The target is 2,3-bisphosphoglycerate-dependent phosphoglycerate mutase from Kiritimatiellales: MPKTLYLVRHAKSDWNTGKADFDRPLNKRGRRDAPEMGRRLKERNALPGAIVCSPAKRARETLELLDLGIDTTDNENIYEASAGMLMEIVQDLDDRLDSAMLIGHNPAMTWLASQLTGVRIEGMPTCAIATIHLDSTHWNQAGTCPAKLLDLDYPNKPS

The starting design is a 63-residue minibinder: SFDEMLKIWVSEFERYSKVLAENGIDVTKLVAIFEGILKDPLKHRSAIFDYYEDVREMYEKLV

Predicted complex (target, then binder):
Amino acid sequence: MPKTLYLVRHAKSDWNTGKADFDRPLNKRGRRDAPEMGRRLKERNALPGAIVCSPAKRARETLELLDLGIDTTDNENIYEASAGMLMEIVQDLDDRLDSAMLIGHNPAMTWLASQLTGVRIEGMPTCAIATIHLDSTHWNQAGTCPAKLLDLDYPNKPS
Amino acid sequence: SFDEMLKIWVSEFERYSKVLAENGIDVTKLVAIFEGILKDPLKHRSAIFDYYEDVREMYEKLV
Repeated sequence: MPKTLYLVRHAKSDWNTGKADFDRPLNKRGRRDAPEMGRRLKERNALPGAIVCSPAKRARETLELLDLGIDTTDNENIYEASAGMLMEIVQDLDDRLDSAMLIGHNPAMTWLASQLTGVRIEGMPTCAIATIHLDSTHWNQAGTCPAKLLDLDYPNKPS
Repeated sequence: SFDEMLKIWVSEFERYSKVLAENGIDVTKLVAIFEGILKDPLKHRSAIFDYYEDVREMYEKLV
């Protein structure tokens, strides 16, 4: 079975809290945007087999508000990851999964999407979801197998 | 590379914040936060990007 990868940049965060970066929460816009993006995923029946999420507050709040009801694992290596680290996480996914979602941070999320697909992506907006088809039955071929950006959806995208 | 992107982001942040200040927008807190996260840029990669993007957005709405 070919693999489907969903790459998600966390929703918009709040700077005016006095909290450490790890604990920085979503702002009002982010709390509005994430449920809408979750709704779109559910409408399209685009639900991943598993979710791997950064433990940072803003990523975990994004996950909660997407409200997908999918088995989730925290991976601390996503927080402040390079694109190379994210690639390794993808390559280590269980081949029994036909699809998976990573929730994390820019610029690494944007760079990973570009590296996988060969498409120049200038920047994933907050709460953007890149849907990527990997032409392989094995996650460990990510980065070397053919891959296609099927969609890049985000809040306020013109319809 | 991250180092190359960081140089660009710092330069653009300085330019944007100057223009915002010249147009009466209080950027004192904005500048203090950005300077703080720049003390350890490798530990704050995503914060630097998020913050730069927010200040660019403020600038673009002004002009």

The target's site is rich in positive side chains, including Arg9, Lys12, Arg24, Arg29 and Arg58. It also offers the acidic Asp21 and Glu80, and nonpolar surfaces at Trp15, Pro107 and Trp111. The binder faces it with its third helix.

Every structure and binding outcome here is computed, not measured. Each candidate mutates the working design, the best binder so far, and is compared with it.

## Position 37

Problem: The binder's Ile37, in helix 2, has no steady target contact. Would isoleucine 37 to tyrosine likely compromise the binder's hold?

Solution: Unlikely; the predicted hold tightens greatly. Tyr37 rests against target Asp21, probably because the longer side chain spans a gap. Binder Trp9 also meets target Trp111, and binder Tyr51 hydrogen-bonds to the backbone of target Trp15. The mutation is kept.

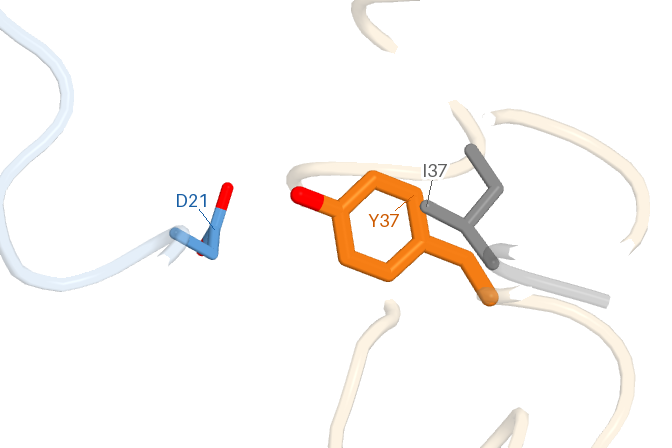
Isoleucine 37 (gray) to tyrosine (orange), with target Asp21 in blue. Only one of the repeated predictions is pictured each time, with dashes for its possible hydrogen bonds; a bond that most other predictions lack is treated as absent in the text.

## Position 53

Problem: In helix 3, Glu53 forms a salt bridge with target Arg9. If the working design acquires glutamate 53 to tryptophan, which direction would binding move?

Solution: Sharply downward, the prediction says, with no reliable bound arrangement. Losing the charge pair and adding a bulky ring could both contribute. Glu53 stays.

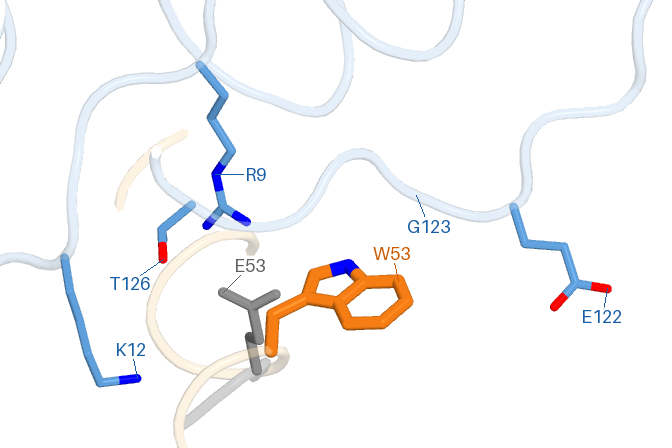
Glutamate 53 to tryptophan, near target Arg9, Lys12 and Thr126.

## Positions 29, 44 and 54

Problem: Binder Lys29 hydrogen-bonds to target Asn16, His44 grazes target Glu80, and Asp54 pairs with target Lys12 while touching target Trp15. Do lysine 29 to histidine, histidine 44 to valine and aspartate 54 to glutamate together weaken the interaction?

Solution: Yes, the modelled interaction is far weaker, and the binder cannot be placed with confidence. No single mutation can be blamed, and all are dropped.

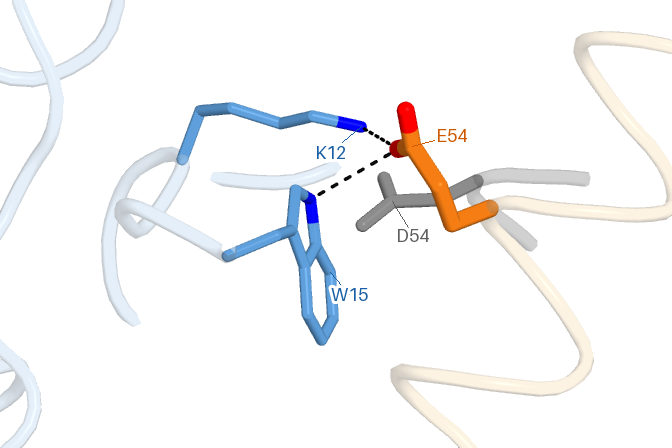
Aspartate 54 to glutamate, with target Lys12 and Trp15.

## Positions 49, 51 and 57

Problem: Binder Phe49 lies against target Arg9 and Asn106, Tyr51 against target Trp15 and Arg24, and Glu57 pairs with target Lys12 and Arg29. Would phenylalanine 49 to glutamate, tyrosine 51 to isoleucine and glutamate 57 to isoleucine make a stronger or weaker candidate?

Solution: Much weaker, by prediction, and no convincing complex emerges. Removing aromatic packing and salt bridges at once may cost too much, so the working design stands.

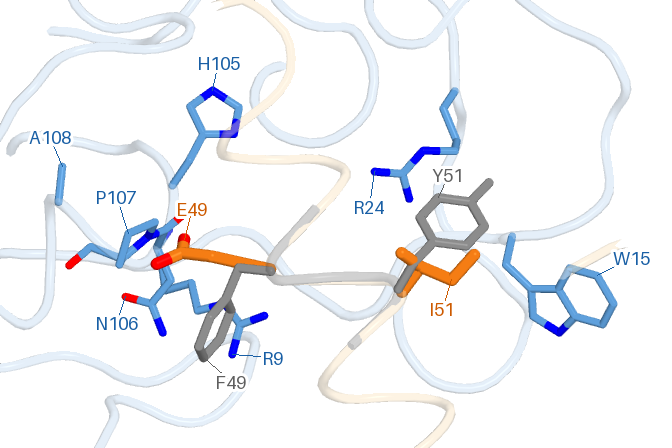
Phenylalanine 49 to glutamate and tyrosine 51 to isoleucine, overlaid on the earlier pose near target Arg9, Trp15, Arg24 and Asn106.

## Positions 29, 30 and 49

Problem: Binder Lys29 touches target Asn16, Leu30 target Trp15, and Phe49 target Arg9 and Asn106. Does combining lysine 29 to methionine, leucine 30 to phenylalanine and phenylalanine 49 to leucine improve, impair or maintain binding?

Solution: It is expected to impair binding severely, leaving the binder's placement uncertain. The new side chains may fit poorly, though their effects cannot be separated. None is kept.

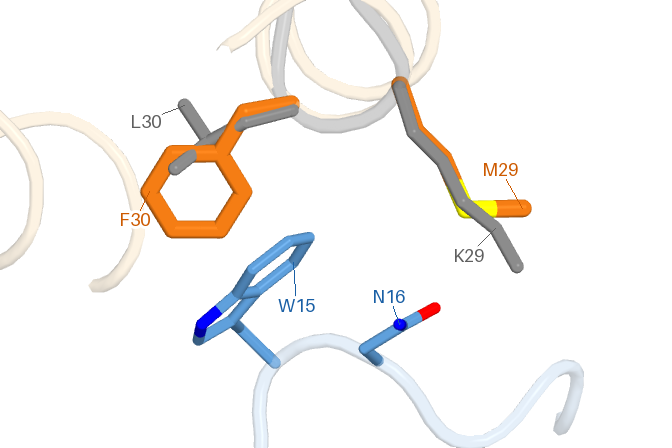
Lysine 29 to methionine and leucine 30 to phenylalanine, overlaid on the earlier pose beside target Trp15 and Asn16.

## Position 47

Problem: Ala47, in helix 3, just brushes target Asp21, Arg24, Arg58 and Glu80. With alanine 47 to threonine, would the complex be more or less stable?

Solution: Far less stable, as computed. Thr47 hydrogen-bonds to target Asp21 and Glu80, but binder Phe49 loses contact with target Arg9. A branched side chain may crowd this spot enough to outweigh the new bonds. Alanine stays.

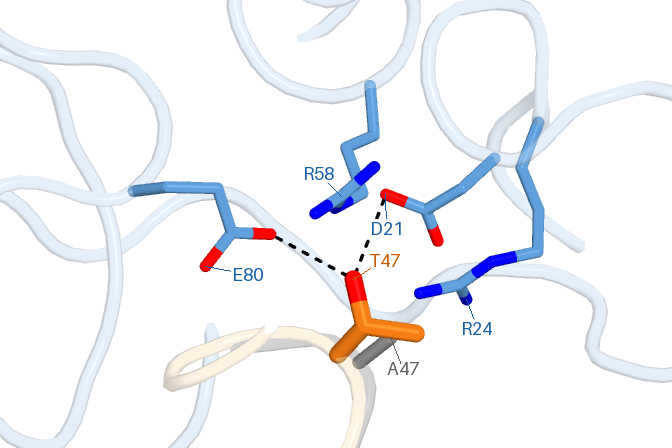
Alanine 47 to threonine, among target Asp21, Arg24, Arg58 and Glu80.

## Position 1

Problem: Ser1, at the binder's tip, makes no lasting target contact. Would serine 1 to aspartate compromise the hold?

Solution: Unlikely; the predicted hold stays about the same. Asp1 only skims target Trp111, probably too lightly to matter, and is not adopted.

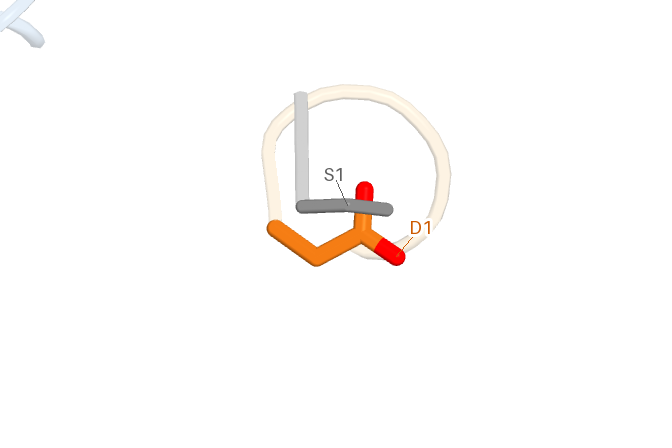
Serine 1 to aspartate, with no target residue near enough to draw.

## Position 3

Problem: Asp3, in helix 1, also lacks a steady partner on the target. Given aspartate 3 to leucine, which way would binding move?

Solution: Upward, according to the prediction. Leu3 makes no steady contact either, but binder Phe2 now meets target Pro107 and binder Lys29 meets target Trp15. The benefit seems indirect, perhaps through how helix 1 settles. Leu3 joins the working design.

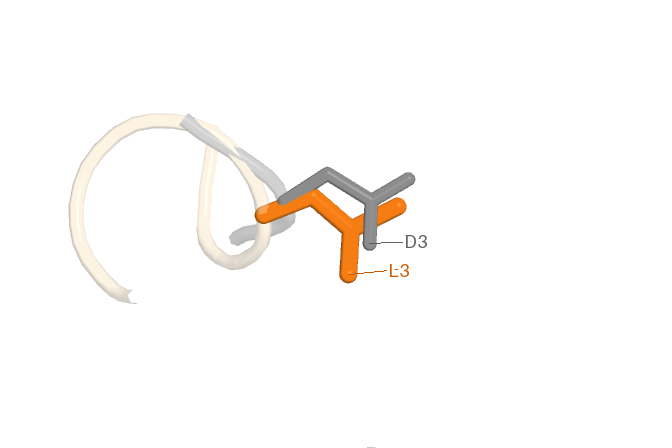
Aspartate 3 to leucine, with no target residue within drawing range.

## Position 9

Problem: The binder's Trp9, in helix 1, lies against target Pro107 and Trp111. Does tryptophan 9 to valine weaken the interaction?

Solution: Yes, the modelled interaction weakens. Val9 has no steady target contact, and binder Met5 replaces binder Phe2 against target Pro107. Valine is probably too short to cover this nonpolar patch, so tryptophan stays.

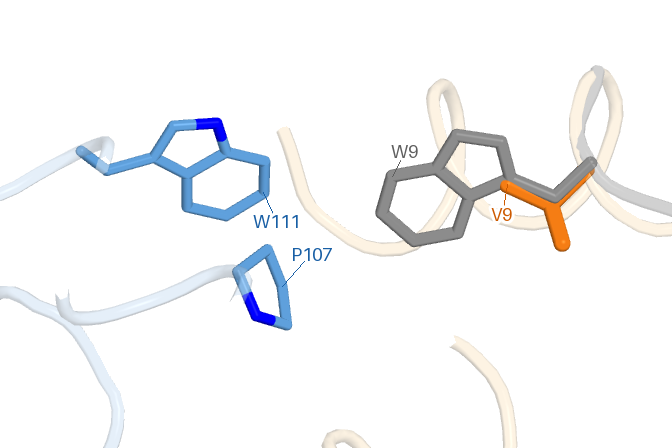
Tryptophan 9 to valine, with target Pro107 and Trp111.

## Position 37 again

Problem: Binder Tyr37 rests on target Asp21. Would tyrosine 37 to leucine give a stronger or weaker candidate?

Solution: Far weaker, the prediction suggests. Leu37 has no steady contact, and target Trp15 loses both its packing with binder Lys29 and its backbone hydrogen bond with binder Tyr51. Like isoleucine, leucine seems to lack the reach. Tyrosine remains.

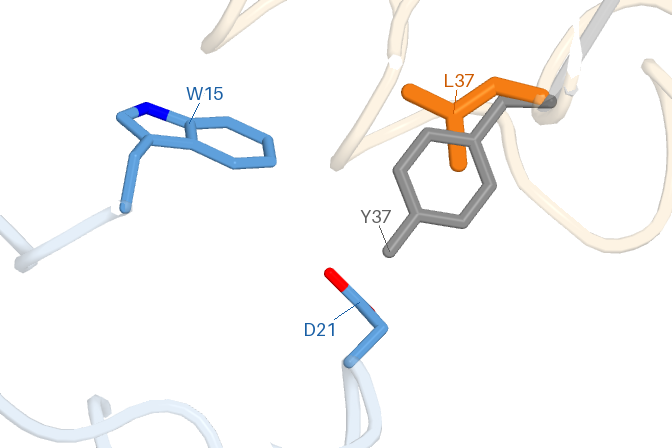
Tyrosine 37 to leucine, with target Trp15 and Asp21.

## Position 53 again

Problem: Binder Glu53 pairs with target Arg9. Does glutamate 53 to arginine improve, impair or maintain binding?

Solution: It greatly impairs predicted binding, and no dependable pose results. Arginine probably repels target Arg9, and like tryptophan it removes the acid that the salt bridge needs. Glutamate is retained.

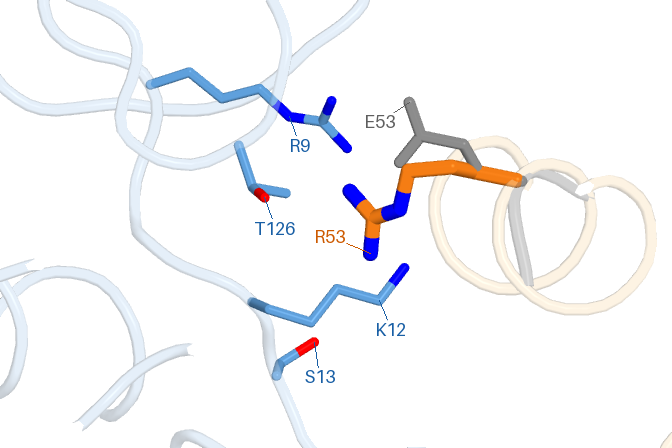
Glutamate 53 to arginine, overlaid on the earlier pose near target Arg9 and Lys12.

## Position 45

Problem: Arg45, in helix 3, hydrogen-bonds through its backbone to target Glu80 and leans on target Ser82. With arginine 45 to glutamine, would the complex be more or less stable?

Solution: Much less stable in the model. The backbone bond survives, but the Ser82 contact goes, and binder Lys29 leaves target Trp15. Losing positive charge near the acidic Glu80 may be the cause. Arginine stays.

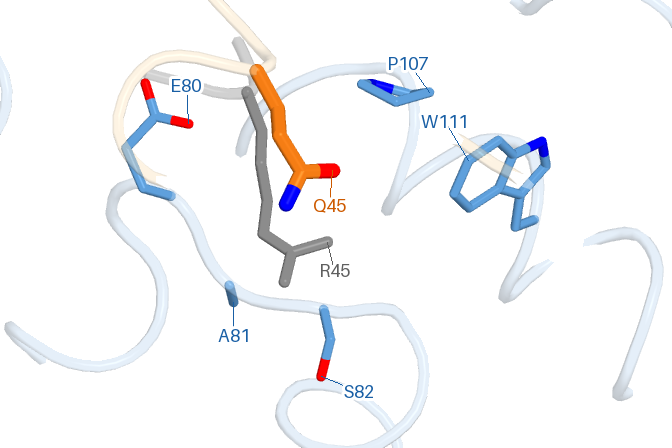
Arginine 45 to glutamine, near target Glu80, Ala81 and Ser82.

## Position 45 again

Problem: Binder Arg45 still touches target Glu80 and Ser82. Would arginine 45 to lysine compromise the hold?

Solution: Unlikely; the computed hold is about the same. Lys45 keeps the backbone bond, lies along target Glu80 and also bonds to its backbone. Lysine gives up Ser82 too, which suggests that charge is what glutamine lacks. The working design keeps arginine.

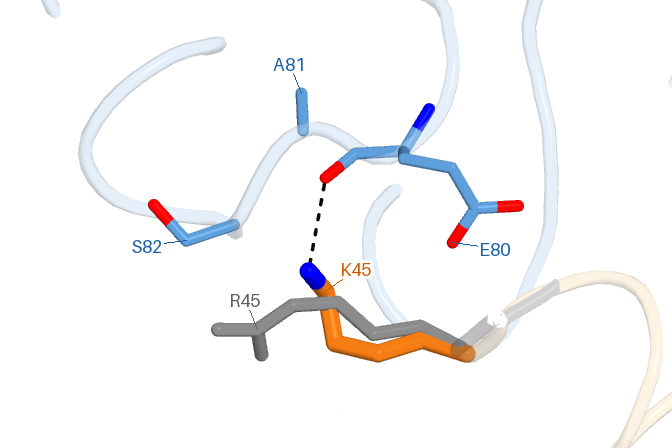
Arginine 45 to lysine, with target Glu80, Ala81 and Ser82.

## Position 54

Problem: Asp54, in helix 3, forms a salt bridge with target Lys12 and touches target Trp15. With aspartate 54 to glutamine, where would binding move?

Solution: Probably nowhere; the prediction stays flat. Gln54 hydrogen-bonds to Lys12 and still touches Trp15, so a neutral polar group seems sufficient. Binder Ala47 settles against target Asp21, while binder Lys29 leaves target Trp15. The mutation is not carried forward.

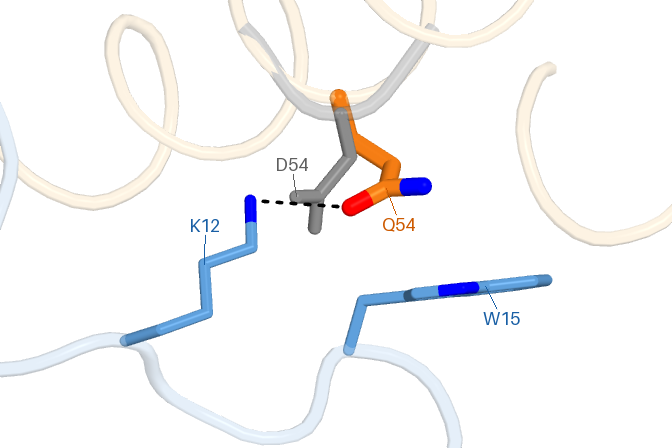
Aspartate 54 to glutamine, with target Lys12 and Trp15.

## Positions 4, 51 and 54

Problem: Binder Glu4 has no steady contact, Tyr51 touches target Trp15 and Arg24, and Asp54 engages target Lys12 and Trp15. Do glutamate 4 to valine, tyrosine 51 to leucine and aspartate 54 to histidine weaken the interaction?

Solution: No, the predicted interaction tightens. Val4 stays off the interface, Leu51 and His54 both press against target Trp15, and His54 hydrogen-bonds to and lies along target Lys12. Binder Tyr37 shifts from target Asp21 to Trp15, Ala47 meets target Asp21, and Asp50 bonds to target His10. Binder Lys29 and Phe49 let go of target Trp15 and Arg9, respectively. Repacking around Trp15 may explain the gain, though no mutation can be credited alone. All three are kept.

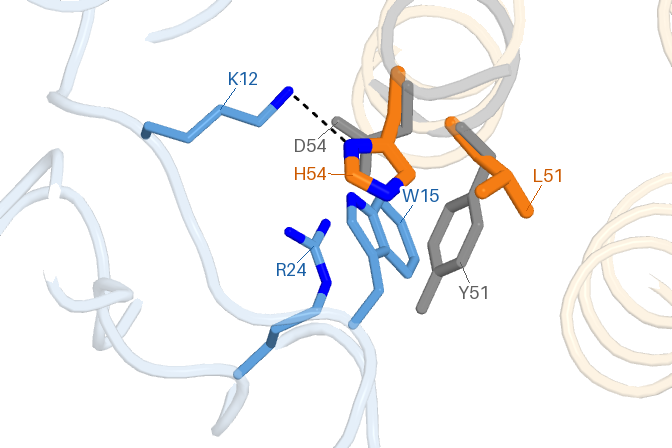
Aspartate 54 to histidine and tyrosine 51 to leucine, with target Lys12, Trp15 and Arg24.

## Positions 43, 47 and 54

Problem: Binder Lys43 grazes target Glu80, Ala47 rests on target Asp21, and His54 contacts target Lys12 and Trp15. Would lysine 43 to histidine, alanine 47 to aspartate and histidine 54 to aspartate make a stronger or weaker candidate?

Solution: Far weaker, as modelled. His43 still only grazes Glu80, Asp54 pairs with Lys12 again, and binder Tyr37 and His44 gain hydrogen bonds to Asp21. Asp47 forms salt bridges with target Arg24 and Arg58 but sits close to the negative Asp21 and Glu80. Repulsion or crowding there is plausible, given the threonine result, but is not isolated here. The set is dropped.

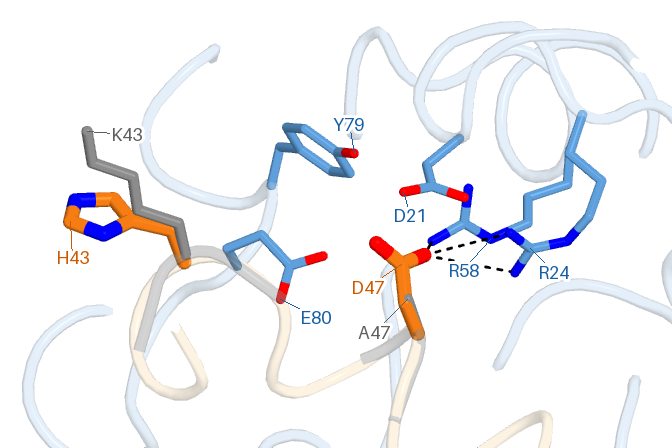
Alanine 47 to aspartate and lysine 43 to histidine, near target Asp21, Arg24, Arg58 and Glu80.

## What the target wants

The best design carries Leu3, Val4, Tyr37, Leu51 and His54, and ranks far above the start with a confidently predicted interface: SFLVMLKIWVSEFERYSKVLAENGIDVTKLVAIFEGYLKDPLKHRSAIFDLYEHVREMYEKLV

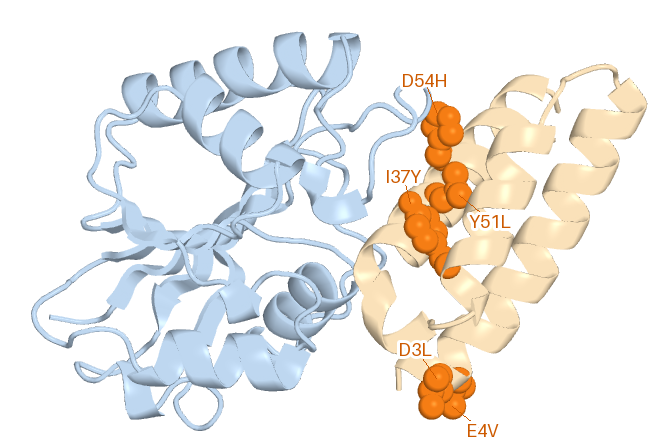
The final complex, with the target pale blue, the binder pale orange and the side chains changed from the start as orange spheres.

The predictions favor a third helix that presents acids to the target's positive residues. Binder Asp50 pairs with target Arg9, Arg24 and Arg58, Glu53 with target Arg9, and Glu57 with target Lys12 and Arg29, though only Glu53 is tested alone. Near target Glu80, they favor a positive side chain at binder position 45 and a small alanine at 47, with Ser46 supplying hydrogen bonds. Position 54 accepts an uncharged polar partner for target Lys12.

Around this polar center, the favored packing puts binder Tyr37, Leu51 and His54 on target Trp15, Phe49 on target Asn106 and Pro107, and Phe2 and Trp9 on target Pro107 and Trp111. Leucine at binder position 3 appears to help indirectly. The predictions argue against trading the rings at 9 or 37 for smaller aliphatic groups, removing the acid at 53, neutralizing 45, or enlarging 47, even when that adds hydrogen bonds.